Side-chain swaps in a nanobody against a bacterial DUF433 domain-containing protein

The site on this bacterial DUF433 domain-containing protein posed a problem of mixed chemistry. Its helices exposed leucine, isoleucine and phenylalanine among acidic and basic side chains, while neighboring loops added arginines and histidines. A binder covering such a surface has to shield the nonpolar groups from water without leaving buried charges unpartnered.

Target sequence: MGATTVKHIKHPYVSFSPKISRGAPVITGTRVRVTDVAIEYDRLGFSPDQIVEAHPHLTLEAVHDALSYYYENRVSLDQKIRKEKDFIKKLSSKSTSFLKKALG

Starting nanobody: EVQLVESGGGVVQPGGSLRLSCAASGFSLEFLILYWYRQAAGIERELIASILSEGYASYVDSVKGRFTISRDNSENTMYLQMNSLRAEDTGLYYCATYFDDDDDYHLVWGQGTLVTVSS

Backbone model:
């Protein structure tokens, strides 16, 4: 309980593992990405309670910590969200083209 | 055209099982969070299950242990296996995911499939 180290832990509920989501920031002990929470809260307008309902192994403190982390790192994390969106668009185009070719 | 189509609903007795499907066309479900909602008559849609892009699933307490959500990215389809059905499970079941149309994120919904649980 020393006062010497308090400032070093900014986001105790956010962690990184190369084995999980290729090292993207996740809520500690889960596979829920910070960007998943950001999309639900910031883009889709889910309340923190609705996010916990959708991911009931999360706590409100973890969700709020993930959102705090997101806003501190918004530029880079928004870029990751955009890159994933662009990748999904590519997959959709390939899937549509493949089905079109296969059917006819 | 971006579309979700639910199927597999029907009439079943309490304790029975149904498997719902949600097929996507015009876009890929891969890397998206997928949701199942249900709506009883006169009530707002309620979220009952979700599944992350990597297959990690979550459930509300009222369906946990009885329902199983899964995804098959190669068939661009999501599923909901419903076991031990109860009368209170009666309602329209919707699949949903989000879609980003020119930076305008919104949920895309199917038309719903009706599940009726009655004696």

All structures and binding outcomes described here were computed, and none was measured in a laboratory. Residues are numbered sequentially along each chain, without an antibody numbering scheme. Each mutant was built from and compared with the baseline, meaning the best design up to that point.

1. F31I, in CDR1, was predicted to be tolerated, with no clear gain or loss. The phenylalanine had rested against target F87, I88 and L91. Isoleucine kept F87 and I88 but exchanged L91 for target E84, and elsewhere binder L47 lost touch with target E53. Another hydrophobic side chain could apparently do the ring's job on this helix. The starting design remained the baseline.

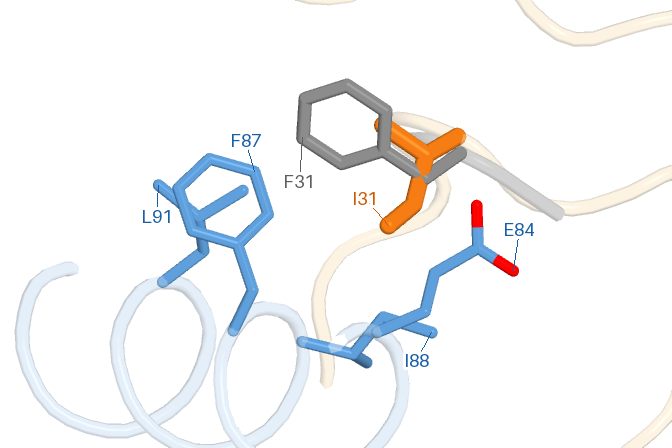
F31I is shown with the old side chain in gray, the new one in orange, and target E84, F87, I88 and L91 in blue. Throughout, dashed lines are the polar contacts of just the one model drawn; the text follows the consensus of the predictions, so the two can differ.

2. Y35I in CDR1, together with H106V in CDR3, underperformed in silico. Binder Y35 had hydrogen-bonded to target E40 and leaned on target F46, whereas binder H106 only grazed target L44. The mutant could not be placed reliably, so its contacts were unknown. Isoleucine's inability to supply that hydrogen bond was a plausible cause, although the swaps were not separated. Neither was kept.

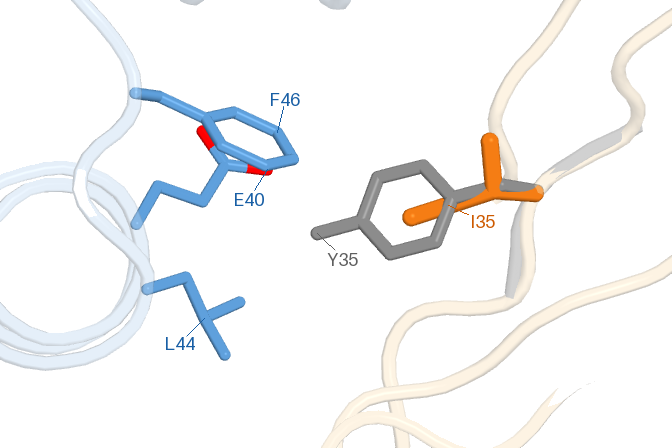
Y35I is overlaid on the earlier design's pose, near target E40, L44 and F46.

3. With F27V in CDR1, the predicted effect was neutral. Both side chains made only glancing contact with target S92, so the ring probably contributed little to the interface. In CDR2, binder Y56 gained contact with target V32 and binder S58 a hydrogen bond to target H55. Meanwhile, binder S50 lost its bond to the target A54 backbone, and binder L47 left target E53. The baseline stood.

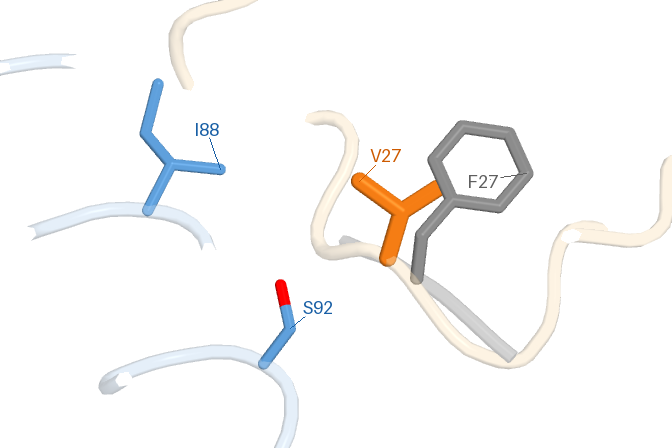
F27V is shown beside target I88 and S92.

4. The pair I33R in CDR1 and Y98S in CDR3 scored below the baseline and was dropped. Binder I33 had lain against target D36 and E40, and binder Y98 against target I39 and L44. Arginine might seem a natural partner for those acids, but no dependable model of the complex emerged. It may have been too bulky, or serine may have left the nonpolar patch uncovered, or both.

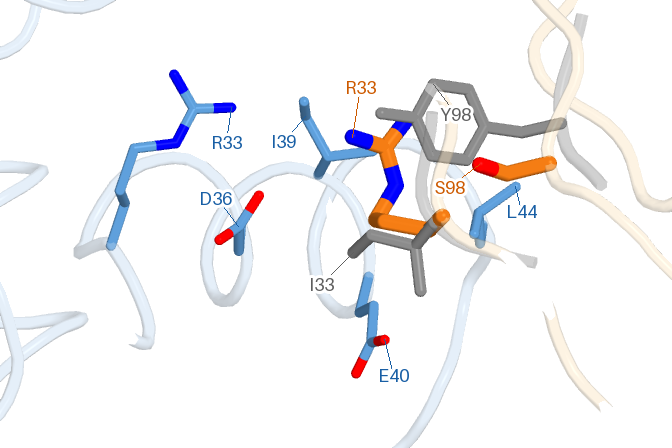
I33R and Y98S are shown with target R33, D36, I39, E40 and L44.

5. Combining Y56R in CDR2 with D100Y in CDR3 was predicted to be severely damaging. Binder Y56 had contacted target R31 and H57, while binder D100 formed a salt bridge with target K85. The mutant's binding geometry was uncertain. A new positive charge near target R31 could have been repulsive, and a large ring may have fitted poorly beside target K85, but neither swap could be blamed alone. Both were discarded.

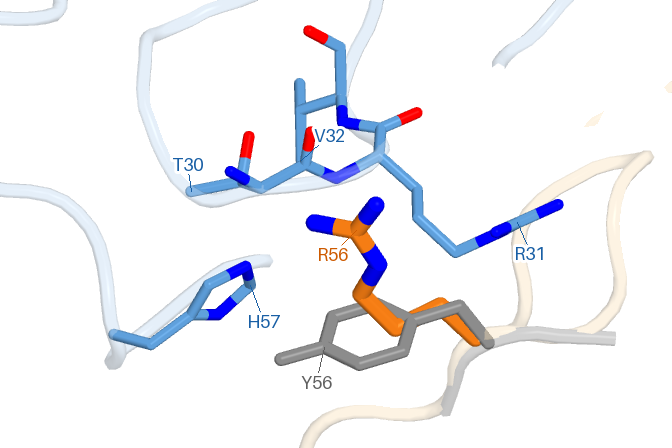
Y56R is overlaid on the earlier design's pose, near target T30, R31, V32 and H57.

6. For Y98F with L107V, both in CDR3, the predicted effect was strongly negative. Binder Y98 had covered target I39 and L44, and binder L107 had met target F46. The swaps removed only a hydroxyl and a little aliphatic reach, yet the mutant found no convincing position on the target. This suggested a close fit at one or both positions, where even conservative changes could be costly. The baseline was retained.

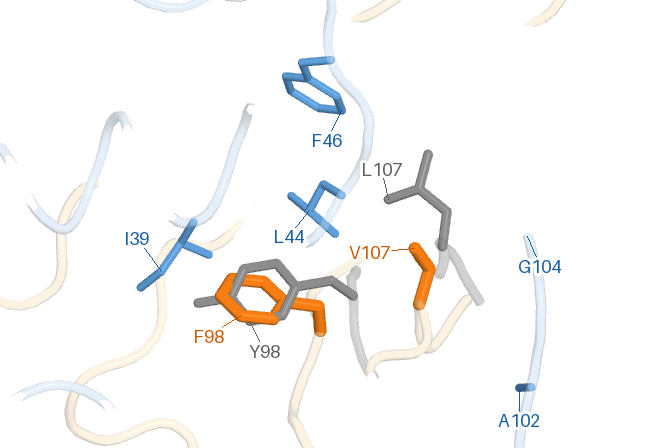
Y98F and L107V are shown with target residues including I39, L44 and F46.

7. Y56E, in CDR2, scored about level with the baseline. The tyrosine's packing against target R31 and H57 gave way to a hydrogen bond from glutamate to H57. A polar interaction seemed to make up for the lost ring, and the nearby target arginine may have made a negative charge easy to accommodate. The swap was not carried forward.

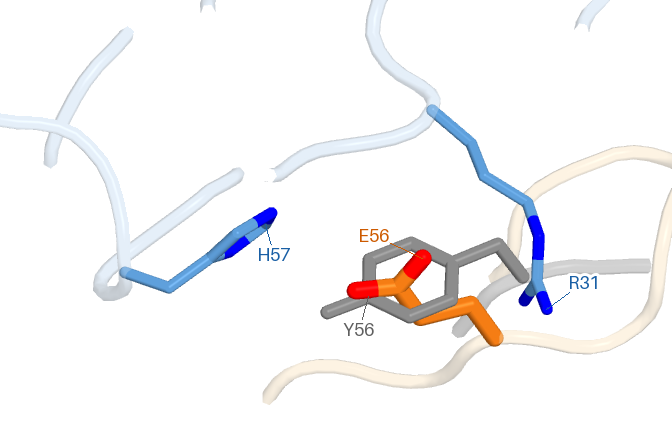
Y56E is shown next to target R31 and H57.

8. E30Y in CDR1, made with D104G in CDR3, outperformed the baseline in silico. Binder E30 had touched target L91, whereas tyrosine spread across target F87, L91 and L103. Binder position 104 had no persistent target contact before or after. Elsewhere, binder F31 gave up target L91, and binder D103 lost its salt bridge to target K85. Replacing a charge with a ring on a hydrophobic surface was an appealing explanation, but glycine might also have helped by changing the loop's flexibility or charge. Both swaps entered the baseline.

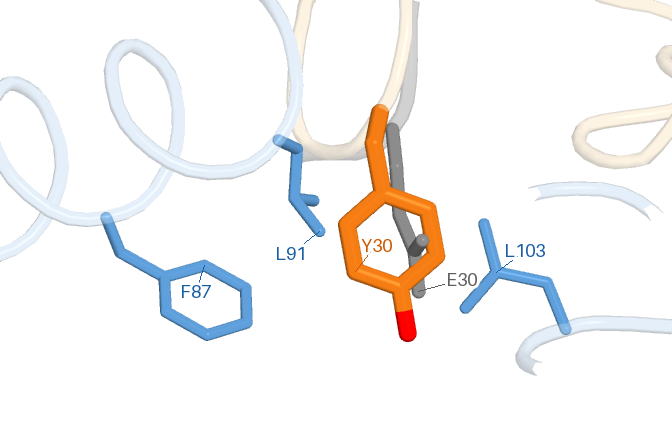
E30Y is shown with target F87, L91 and L103.

9. The CDR1 swap S28T was predicted to be tolerated but brought no advantage. Like serine, threonine touched target L91 and made a backbone hydrogen bond with target S92, and it added some packing against S92. A backbone bond need not depend on the side chain, which may explain why the extra methyl mattered so little. Serine stayed.

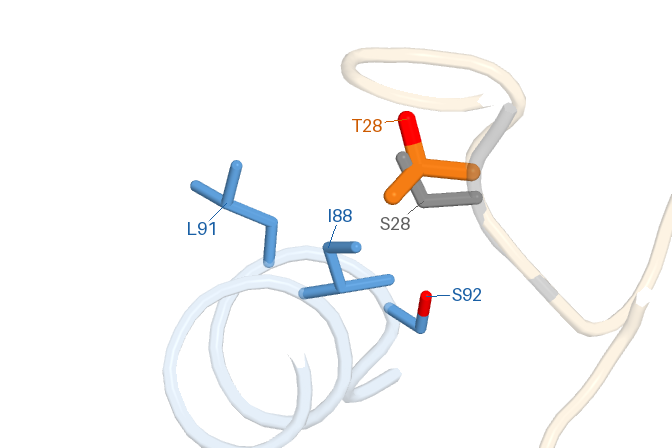
S28T is shown alongside target I88, L91 and S92.

10. Y105N, in CDR3, had a negative predicted effect. Tyrosine had spanned target I39 and R43, but asparagine reached only R43, and binder S50 lost its hydrogen bond to the target A54 backbone. Binder I33, Y35 and L52 picked up contacts with target I39, L44 and H55, respectively, without making good the loss. The short amide was probably a poor substitute for a broad ring over nonpolar surface, and it was not adopted.

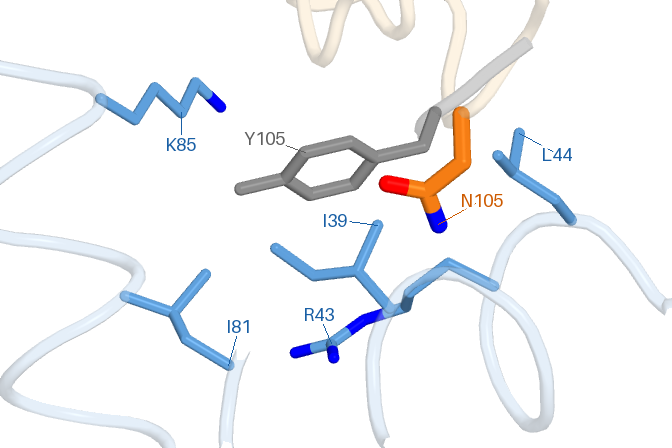
Y105N is shown among target I39, R43, L44, I81 and K85.

11. S53K, in CDR2, scored far below the baseline and was set aside. The serine had merely brushed target R33, and the lysine mutant could not be modelled in a trustworthy bound position. A long, positive side chain beside that arginine could have caused repulsion or crowding. A position with little contact was therefore not necessarily free to vary.

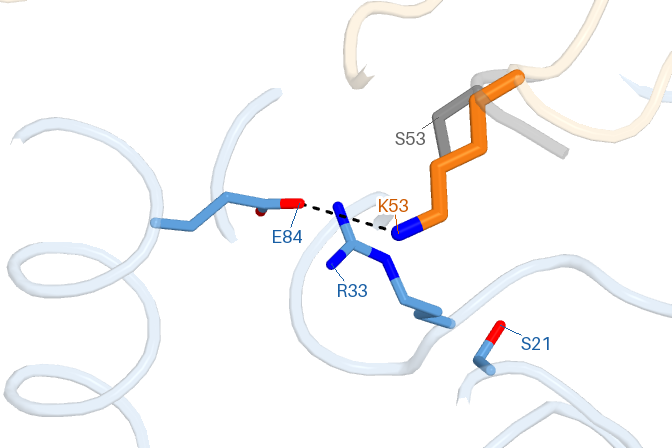
S53K is shown near target S21, R33 and E84.

12. F27Y, in CDR1, made no appreciable difference in silico. Phenylalanine had skimmed target S92, whereas tyrosine settled against target I88. The added contact brought no evident benefit. Together with the valine mutant, this suggested a permissive position at the edge of the interface. The baseline kept phenylalanine.

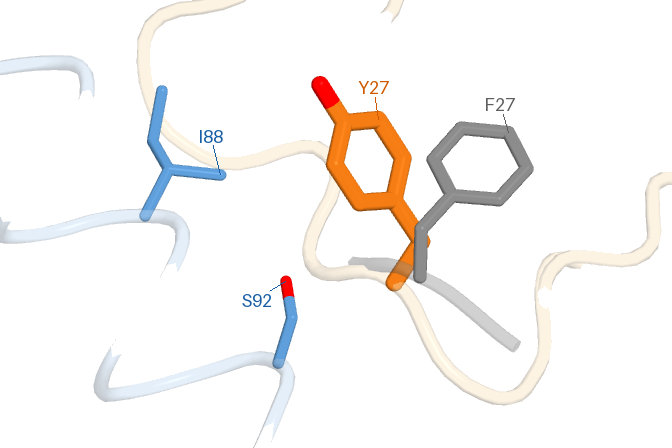
F27Y is shown with target I88 and S92.

13. The double CDR1 mutant I33K and Y35N underperformed by a wide margin in silico. Binder I33 had contacted target D36 and E40, and binder Y35 had engaged target E40 and F46. No reliable arrangement was found for their replacements. As with I33R, a positive residue near the acids did not ensure success, though a second swap again obscured the cause. Asparagine may simply have been too short to reach target E40. Neither change was retained.

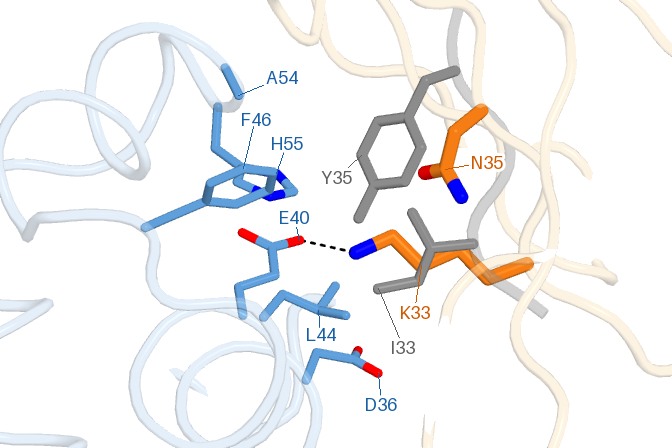
I33K and Y35N are shown with target D36, E40, L44, F46, A54 and H55.

14. F31D, in CDR1, was predicted to be highly damaging. In this baseline the phenylalanine sat against target F87 and I88, and with aspartate the binding mode became unclear. Since isoleucine had been tolerated here, the likely requirement was hydrophobic character. A carboxylate is costly to strip of water, and those nonpolar neighbors offered nothing in return. Phenylalanine remained.

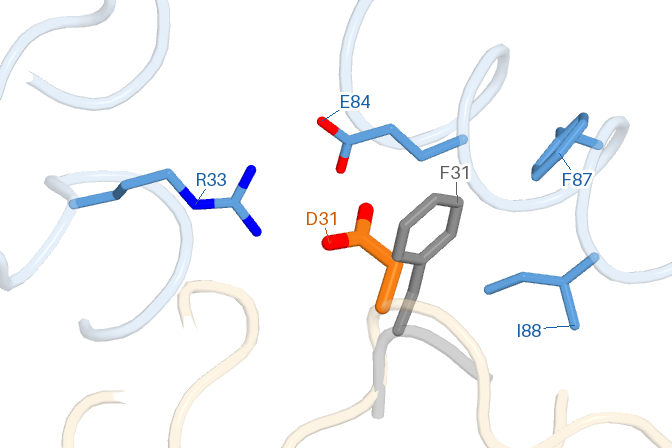
F31D is shown beside target R33, E84, F87 and I88.

15. The predicted effect of L52E, in CDR2, was sharply negative. Leucine had made a hydrophobic contact with target V32, while the glutamate mutant gave no model firm enough to read contacts from. Burying a charge against valine was the probable penalty, perhaps compounded by the nearby target D36. The swap was rejected.

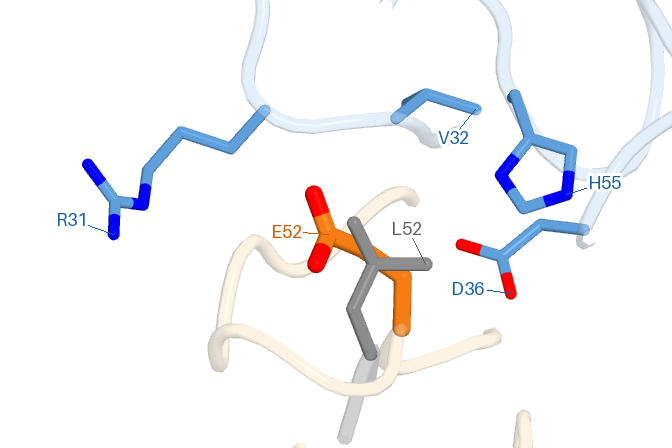
L52E is shown with target R31, V32, D36 and H55.

16. S58D, in CDR2, scored neither clearly above nor clearly below the baseline. Serine had hovered at the edge of target A54, H55, P56 and H57. Aspartate hydrogen-bonded to both histidines and pressed against H55 and P56. The new bonds may only have repaid the cost of taking a carboxylate out of water, so the richer contacts left the baseline unchanged.

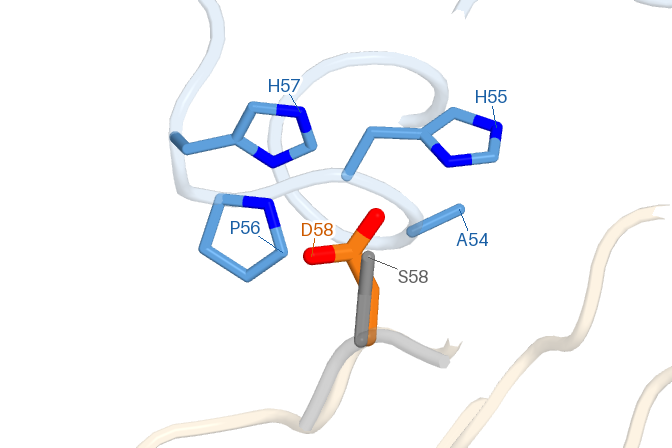
S58D is shown along target A54, H55, P56 and H57.

17. D100V, in CDR3, was predicted to be advantageous. Aspartate had touched target K85 and formed a salt bridge with it. Valine surrendered the bridge but nestled among target K85, I88 and K89. Binder D101 gained a backbone hydrogen bond to target K85, and binder D102 a salt bridge to target K89. Farther away, binder Y35 reached target A54, while binder Y98 left target I39. A compact hydrophobe seemed to suit the isoleucine and the lysines' hydrocarbon stems, leaving its neighbors to handle the charged tips. Valine joined the baseline.

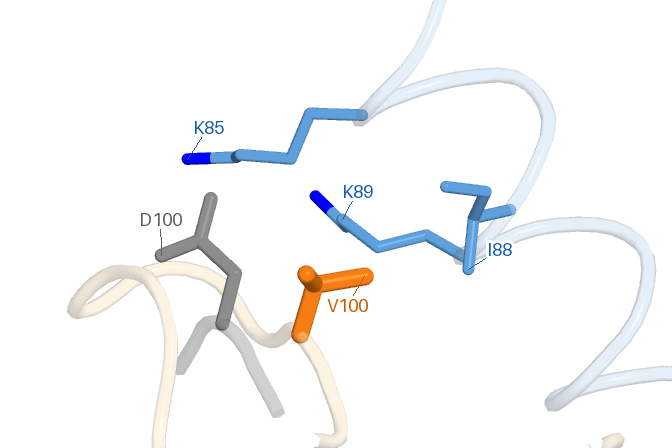
D100V is shown with target K85, I88 and K89.

18. Y35R, in CDR1, scored above the baseline and was kept. Tyrosine had hydrogen-bonded to target E40 and lain against E40, F46 and A54. Arginine let go of F46 but formed a salt bridge with E40, stayed against A54, and hydrogen-bonded to the A54 backbone and target H55. Binder L47 gained contact with target H55 and P56, and binder S58 with P56. In exchange, binder S50 and D101 lost their hydrogen bonds to target A54 and K85, respectively, and binder Y105 left target I81. Arginine probably succeeded by combining reach, positive charge and hydrogen-bond donors, a combination that isoleucine and asparagine lacked.

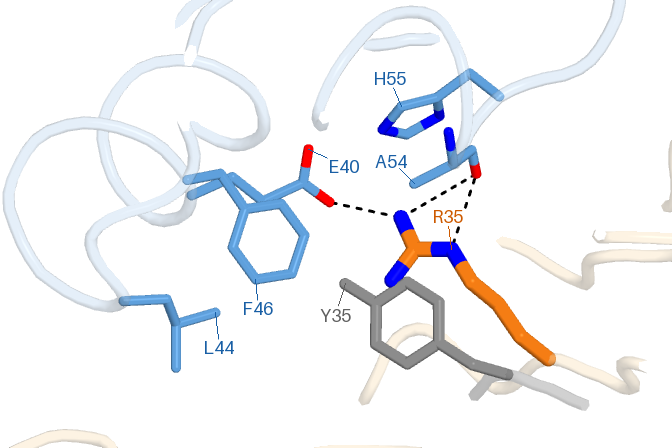
Y35R is shown among target E40, L44, F46, A54 and H55.

The best design overall carried E30Y, Y35R, D100V and D104G. It far outperformed the starting nanobody in silico, and its interface was predicted with confidence.

Final nanobody: EVQLVESGGGVVQPGGSLRLSCAASGFSLYFLILRWYRQAAGIERELIASILSEGYASYVDSVKGRFTISRDNSENTMYLQMNSLRAEDTGLYYCATYFVDDDGYHLVWGQGTLVTVSS

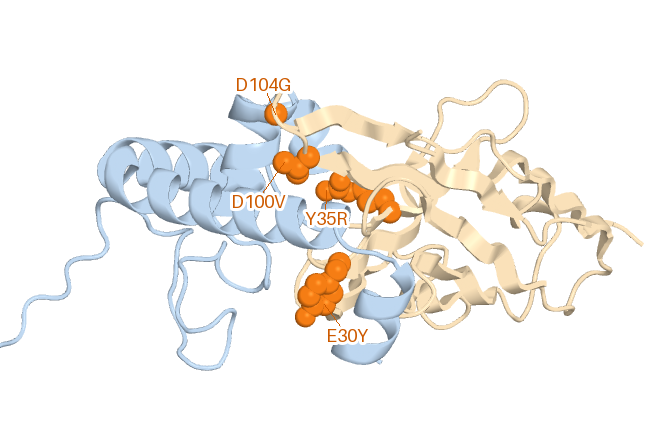
The whole final complex is shown with the target in pale blue, the binder in pale orange, and side chains that differ from the start as orange spheres.

Along the target helix bearing F87, I88 and L91, the predictions favored hydrophobic cover. The binder supplied it with L32, a nonpolar residue at 31, a compact valine at 100 and a tyrosine at 30, although that tyrosine was only assessed together with G104. At the margins, binder S28 made a backbone hydrogen bond to target S92, and binder D102 paired with target K89.

Around target E40, A54 and H55, the predictions favored a long, positive hydrogen-bond donor at binder position 35. They also supported keeping binder Y98, Y105 and L107 over the patch formed by target I39, L44 and F46, binder L52 against target V32, and binder I33 beside target D36. The evidence for positions 33, 98 and 107 came only from paired swaps. Binder positions 27, 28, 56 and 58 accepted the single swaps tried, without benefit. The clearest things to avoid, by these predictions, were acids at binder positions 31 and 52, lysine at 53 beside target R33, and a short polar side chain in place of the ring at 105.